Biochemist: The target is a 1-phosphofructokinase from Bacilli, possibly just one domain, and the binder is a nanobody, numbered sequentially along its chain.

Target: MIYTLTLNPSVDYIIEADEIQLGSLNRSSKETKLPGGKGINVSRVLRSLGVESKATGFIGGFTGKYVEEFLNQEGVQTRFVNVEGDTRINVKLKAGTETEINAAALKSQNWQ

Starting design: QVQLQESGGGLVQAGGSLRLSCAASGSTSSINAMGWYRQAPGKQRELVAVIEDDLTFYADSVKGRFTISRDNAKNTVYLQMDSLRPEDTAVYYCNAIDLGYRVRHYWGQGTQVTVSS

Folding the sequences together gives this model.
């Protein structure tokens, strides 16, 4: 049994638009919410290869619940530890070029 | 759309070495992982190795003999195959993996590796 570890999971919120005008109302053409984190990505890759694994790490709040439910629905087994706070959201804006806005990691808060 | 082109296959004596290369083209920015599979005549295609960022995974049958690596600037994955055995004889396929909402696999056309005794 392979165990993967993601200390600071995320919800990656991917927004596609043709063009963004700062300071104005903009509308996306497509939105995708994906679980994020290196260990999580490894478990998703292994699942797609027919290799079993258990995704582990720290999640919290409604965003953490989204990560675990997404993985379970995809057939990835999970053993996350629930902690205080919300699993971070990272925004990826695809509008010609790619812009990333990453929220603060729970890791620094939870290890103190 | 991702296109994969393998190279570096050939005939080699047992105990020898080969280095396979696979170049990705097309919509490559979405690729999360790349890897190698092989298929011997009459057998199912089997995983050889996968690389995602700096993390590597190997089939037990190749651990310690094969090394996977990736050059992200060239969108190219390599398989260094050392201490080759006749049992390694197969068509080797490059694989690219996109972790979107659905996981997608892209495949090359394969390169033959033949290990003679």
């Amino acid at each position: 049994m392979i165990y993967t570890l993601t200390l600071n999971p995320s919800v990656d919120y991917i927004i596609e638009a043709d063009e963004i005008q700062l300071g104005s109302l903009n509308r996306s053409s497509k939105e995708t919410k994906l679980p994020g984190g290196k260990g999580i990505n490894v478990s998703r890759v292994l699942r797609s290869l027919g290799v079993e694994s258990k995704a582990t790490g720290f999640i919290g709040g409604f965003t953490g619940k989204y990560v675990e439910e997404f993985l379970n629905q995809e057939g990835v087994q999970t053993r996350f530890v629930n902690v205080e706070g919300d699993t971070r959201i990272n925004v990826k804006l695809k509008a010609g070029t790619e812009t990333e806005i990453n929220a603060a990691a729970l890791k620094s808060q939870n290890w103190q | 759309q991702v296109q994969l082109q393998e190279s570096g296959g050939g005939l080699v004596q047992a105990g020898g070495s080969l280095r396979l290369s696979c170049a990705a083209s097309g919509s490559t920015s979405s690729i999360n992982a790349m890897g190698w599979y092989r298929q011997a005549p009459g057998k199912q295609r089997e995983l050889v190795a996968v690389i995602e960022d700096d993390l590597t995974f190997y089939a037990d049958s190749v651990k310690g003999r094969f090394t996977i690596s990736r050059d992200n600037a060239k969108n190219t994955v390599y398989l260094q195959m050392d201490s080759l055995r006749p049992e390694d004889t197969a068509v080797y396929y490059c694989n690219a993996i996109d972790l979107g909402y659905r996981v997608r696999h892209y495949w090359g056309q394969g390169t033959q590796v033949t290990v003679s005794s």

How does it sit?

Structural biologist: Every structure and binding outcome here is computed, not measured. The nanobody lies against the target helix carrying N41, R44, V45, S48 and L49. Its CDR3 covers that helix with I97, L99, V103 and H105, while Y101 reaches target L34 and F70. Framework residues Y37 and L47 touch target L49, and D54 in CDR2 forms a salt bridge with target K38.

Biochemist: What does L99Q in CDR3 do?

Structural biologist: It is predicted to bind far worse. Leucine lies against target N41, R44 and V45, whereas the glutamine variant cannot be placed confidently. A polar amide is probably a poor cover for the hydrophobic V45.

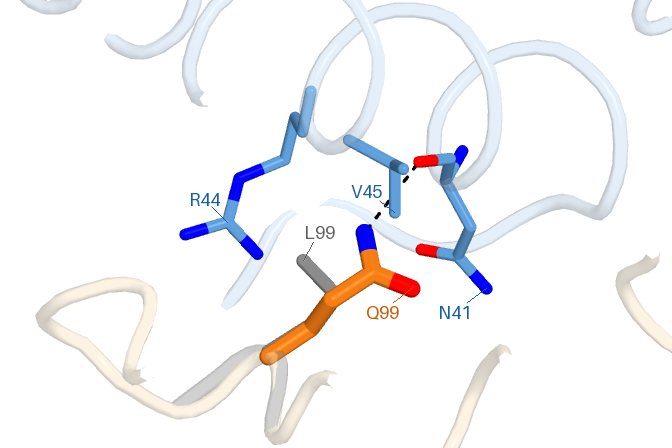
L99Q beside target N41, R44 and V45, with the old side chain gray, the new one orange and target residues blue. In every panel, a dashed line is a polar contact in that particular model; only those that persist from model to model count as bonds in the text.

Biochemist: And G100Y, next door?

Structural biologist: Predicted binding is about the same. Glycine's backbone hydrogen-bonds to target R44; tyrosine instead touches I14 and hydrogen-bonds to E16 and T32. Binder Y101 takes over the R44 bond and trades L34 and F70 for T32, so gains and losses may cancel.

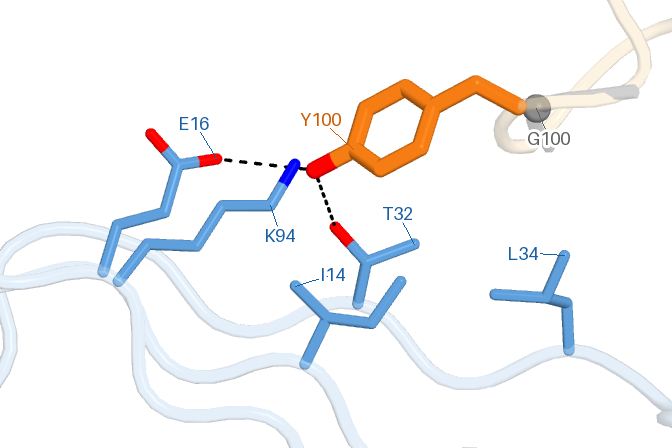
G100Y with target I14, E16, T32, L34 and K94.

Biochemist: What about removing that neighboring ring with Y101G?

Structural biologist: The modelled interface holds level. Tyrosine rests on target L34 and F70, which glycine only grazes, so the ring seems dispensable.

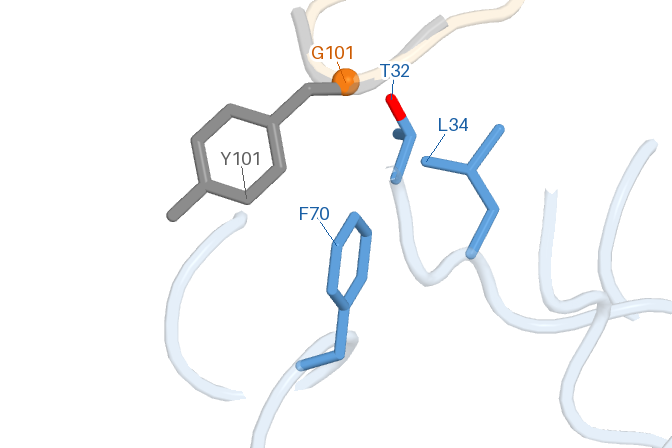
Y101G with target T32, L34 and F70.

Biochemist: Suppose F57P in CDR2 comes with I97L and L99F in CDR3?

Structural biologist: That variant comes out behind in the prediction. Originally F57 brushes target V42, I97 meets V45 and L99 sits on the helix. Afterwards there is no reliable pose, and no single mutation can be blamed.

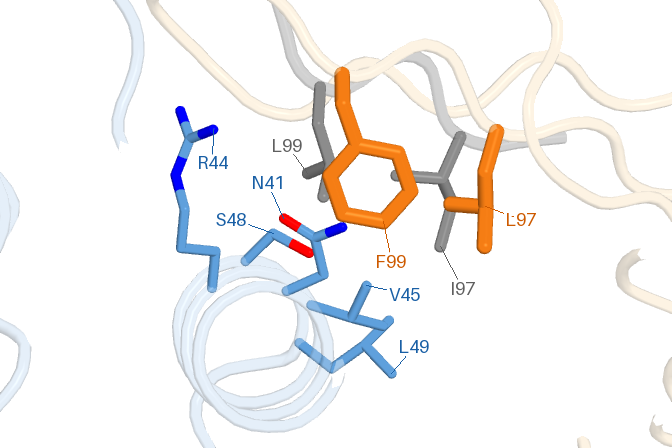
L99F and I97L with target N41, R44, V45, S48 and L49.

Biochemist: How about L99P alone?

Structural biologist: It is predicted to diminish binding. Leucine's contacts with target N41, R44 and V45 give way to an uncertain placement. Proline is nonpolar but short, and it constrains the backbone, so hydrophobicity alone appears insufficient.

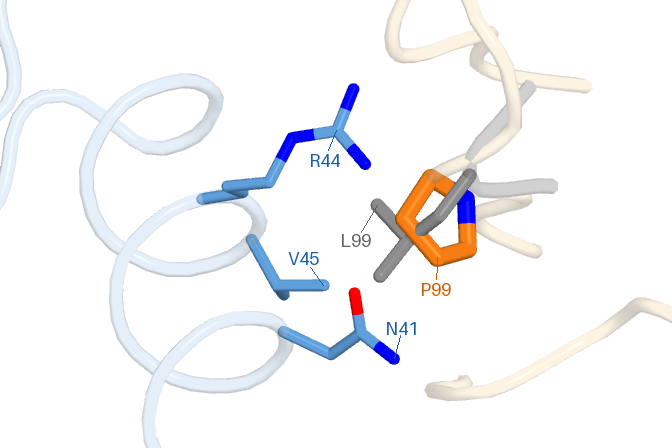
L99P with target N41, R44 and V45.

Biochemist: What happens with F57D?

Structural biologist: The modelled interface improves, making this the reference, the design that further mutations build on. Phenylalanine only skims target V42, and aspartate has no steady partner, but the pose shifts. Binder E52 and D53 gain salt bridges to target K38, and binder S29 reaches K94, while contacts including binder Y37 with L49 lapse. The benefit is probably indirect.

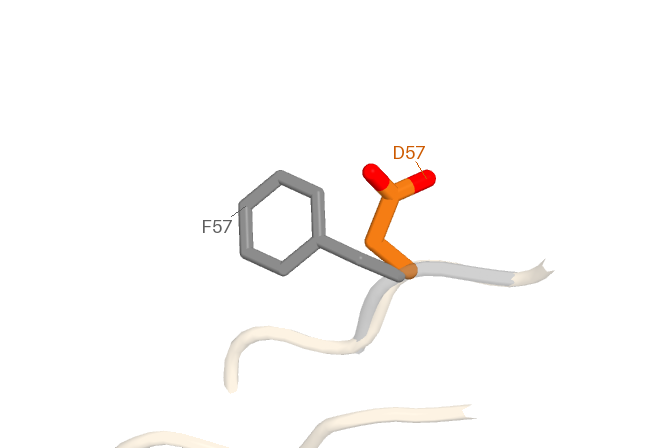
F57D, with the old binder laid onto the new pose and no target residue close enough to draw.

Biochemist: And E52L in CDR2 together with I97A?

Structural biologist: The pair is predicted to bind better and joins the reference. Leucine exchanges glutamate's salt bridge for packing against target K38, N41 and V42. In a shifted pose, alanine settles on V45, which isoleucine was by now hardly reaching, and the framework gains contacts with target L46, L49 and V51. Closer hydrophobic packing may outweigh the lost charge pairs, though neither mutation is isolated.

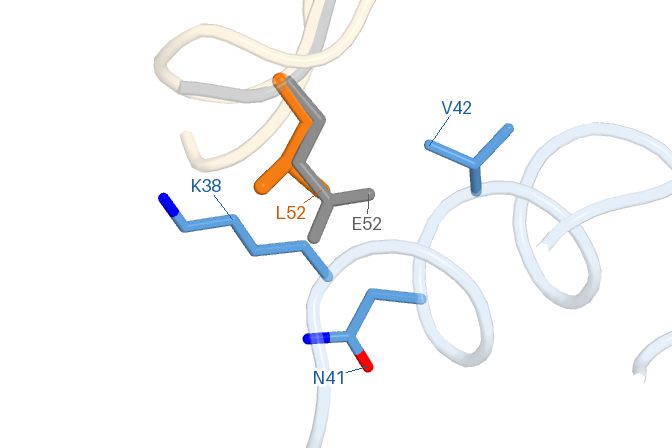
E52L with target K38, N41 and V42, the old binder laid onto the new pose.

Biochemist: What does an acid do in CDR3, with Y101E?

Structural biologist: Predicted binding is essentially unchanged. Glutamate keeps the backbone hydrogen bond to target R44 and the L34 contact, swapping F70 for T32. As with glycine, the position looks tolerant.

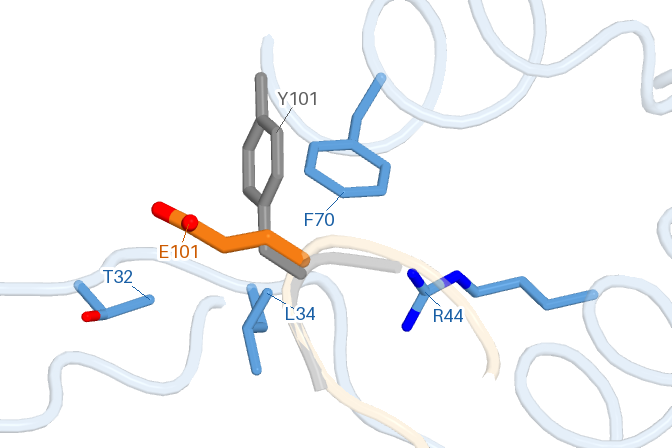
Y101E with target T32, L34, R44 and F70.

Biochemist: How do A33R in CDR1 and R102I in CDR3 fare together?

Structural biologist: They are predicted to destabilize the complex severely. Binder A33 just brushes target V45, as R102 does R44, and the variant has no dependable pose. A long, charged arginine might crowd V45, but R102I could also be responsible.

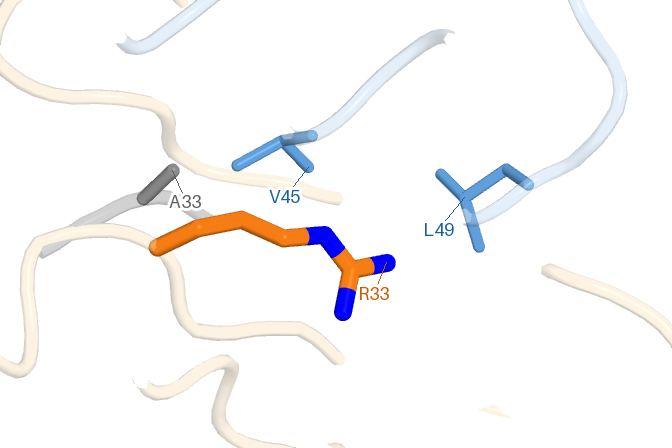
A33R with target V45 and L49.

Biochemist: And V103E with H105N, further along CDR3?

Structural biologist: The modelled interface deteriorates sharply. Valine lies on target R44, V45 and S48, while histidine hydrogen-bonds to S48 and touches L49. With both replaced, the placement is uncertain. Burying a charge or shortening the hydrogen-bonding side chain could each be costly.

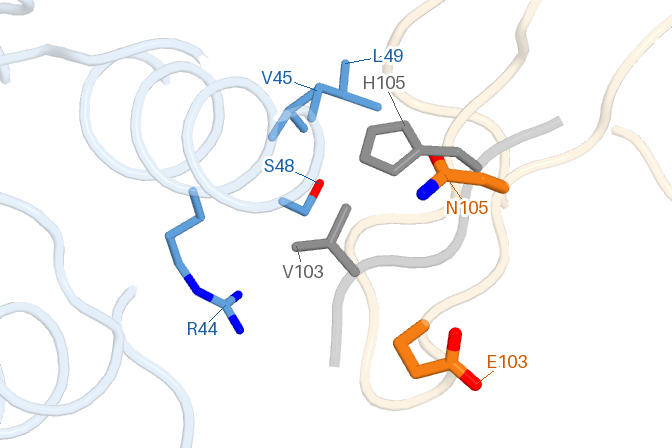
V103E and H105N with target R44, V45, S48 and L49.

Biochemist: What about N32D in the binder's CDR1?

Structural biologist: It comes out ahead in the prediction and is carried forward. Neither asparagine nor aspartate touches the target consistently here, so the contacts don't explain the gain.

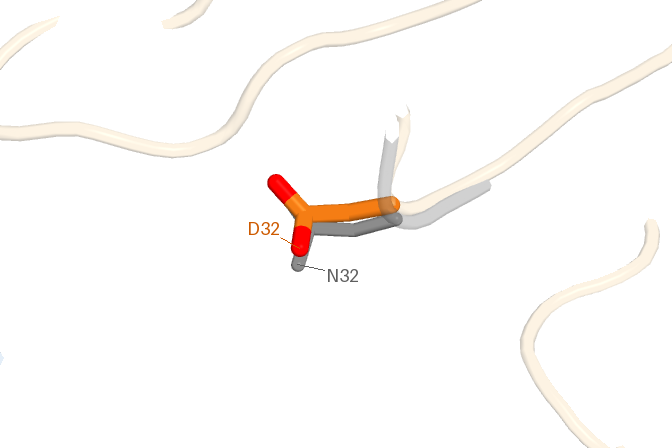
N32D, with no target residue near enough to draw.

Biochemist: Does lengthening a CDR2 acid with D54E matter?

Structural biologist: The prediction stays about level, so the reference keeps aspartate. Glutamate preserves the salt bridge to target K38 and adds packing there, and binder D53 also pairs with that lysine. Either acid seems to serve.

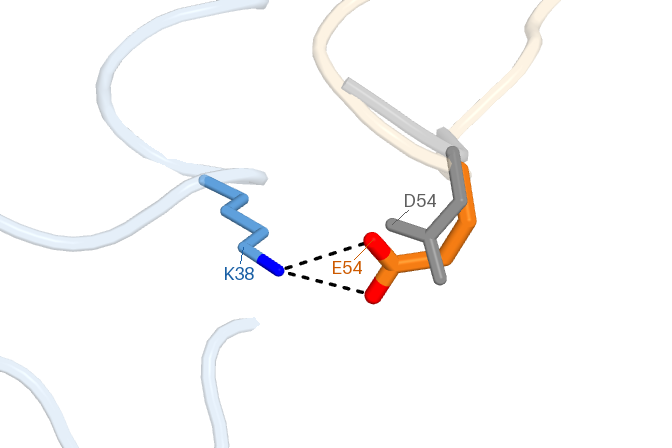
D54E with target K38.

Biochemist: And L52M?

Structural biologist: That variant is predicted to bind worse. Methionine touches the same target residues as leucine, K38, N41 and V42, so the contacts offer no explanation. Perhaps the branched, less flexible leucine fits more snugly.

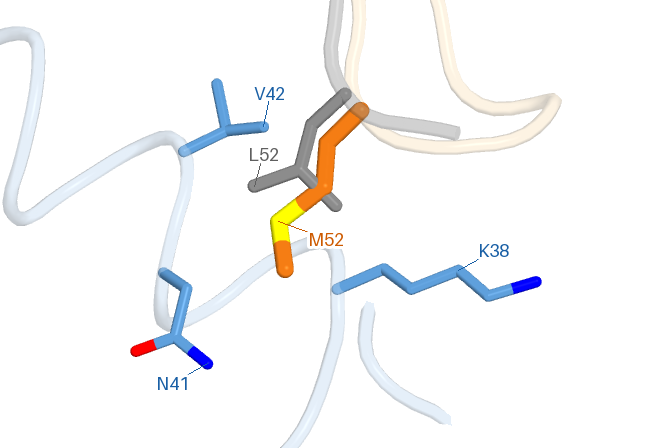
L52M with target K38, N41 and V42.

Biochemist: What if D54Y, D57W and L99T are combined?

Structural biologist: The variant falls far behind in the prediction. The pose shifts, and tyrosine loses aspartate's salt bridge to target K38. Position 57, by now touching target I2, meets V51 as tryptophan. Threonine hydrogen-bonds to N41 but leaves V45. That fits the other losses at 99, although the mutations cannot be separated.

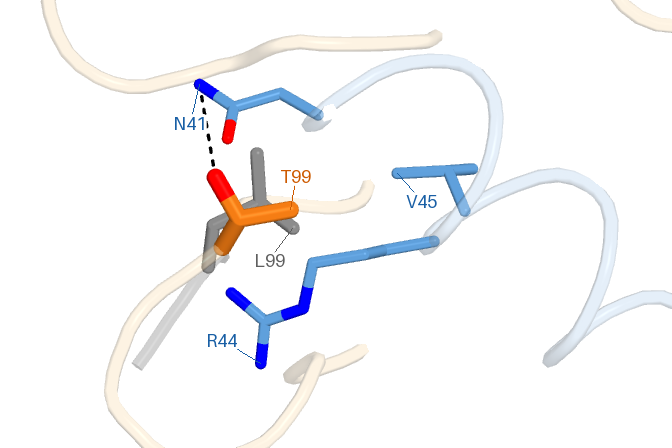
L99T with target N41, R44 and V45.

Biochemist: How about D98R, G100R and Y101E together in CDR3?

Structural biologist: They are predicted to boost binding, and all enter the reference. Position 98 has no steady contact either way. R100 loses glycine's backbone bond to target R44 and only grazes L34. E101 keeps its own backbone bond to R44 and lies on T32 and L34, despite the like charge of E16 nearby. The pose shifts, bringing binder V50 onto target L49 and V51 and letting Y37 hydrogen-bond to the L49 backbone. Y101E alone was neutral, so the arginines or the combination may account for the gain.

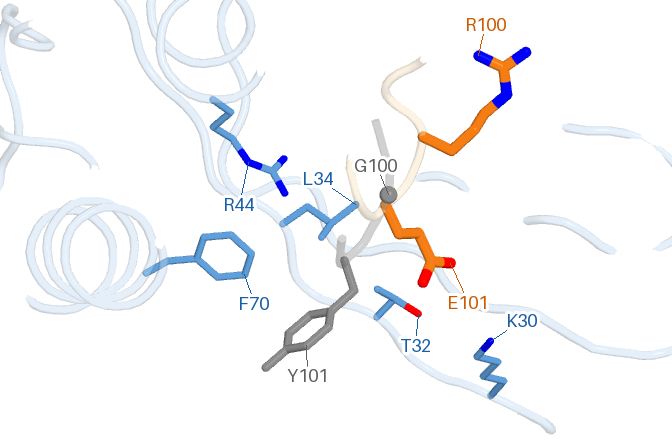
Y101E and G100R with target K30, T32, L34, R44 and F70.

Biochemist: And V50Y in CDR2?

Structural biologist: It is predicted to bind much worse. Tyrosine contacts target V42 and L46 in place of valine's L49 and V51. Binder L52 loses V45, L55 loses I2 and D57 loses V51, suggesting that the bulky ring displaces CDR2.

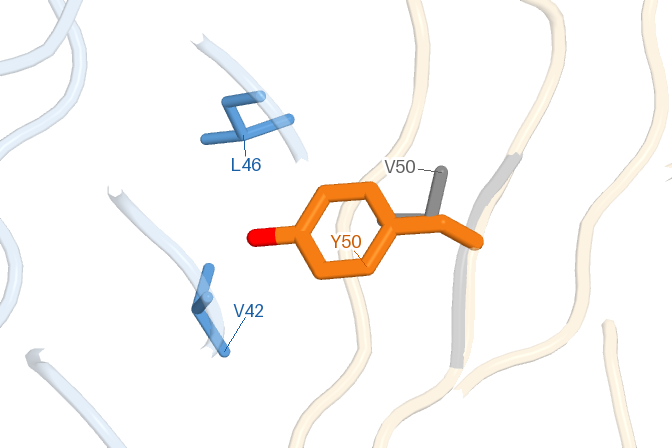
V50Y with target V42 and L46, the old binder laid onto the new pose.

Biochemist: Which design is best overall?

Structural biologist: The one carrying N32D, E52L, F57D, I97A, D98R, G100R and Y101E. It is predicted to bind far better than the start, with a confidently modelled interface.

Final design: QVQLQESGGGLVQAGGSLRLSCAASGSTSSIDAMGWYRQAPGKQRELVAVILDDLTDYADSVKGRFTISRDNAKNTVYLQMDSLRPEDTAVYYCNAARLRERVRHYWGQGTQVTVSS

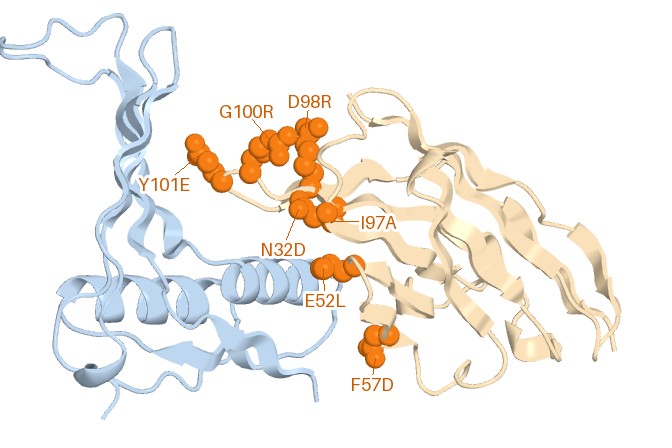
The final complex, with the target pale blue, the binder pale orange and side chains that differ from the start as orange spheres.

Biochemist: So what does this target want from a binder?

Structural biologist: The predictions favor well-fitted hydrophobic cover for its helix. That means leucine at binder 99 against target N41 and V45, leucine at 52 against V42, V45 and L46, and a compact valine at 50 against L49 and V51. Binder V103 and L55 extend that cover and D32 ends up against V45, while H105 hydrogen-bonds to target S48 and Y37 to the L49 backbone. Position 101 bonds to R44 through its backbone and tolerates quite different side chains.

They disfavor glutamine or proline at 99, methionine at 52 and a bulky ring at 50. On the less certain evidence of combined mutations, they also favor keeping 33 and 97 small and leaving V103 and H105 in place.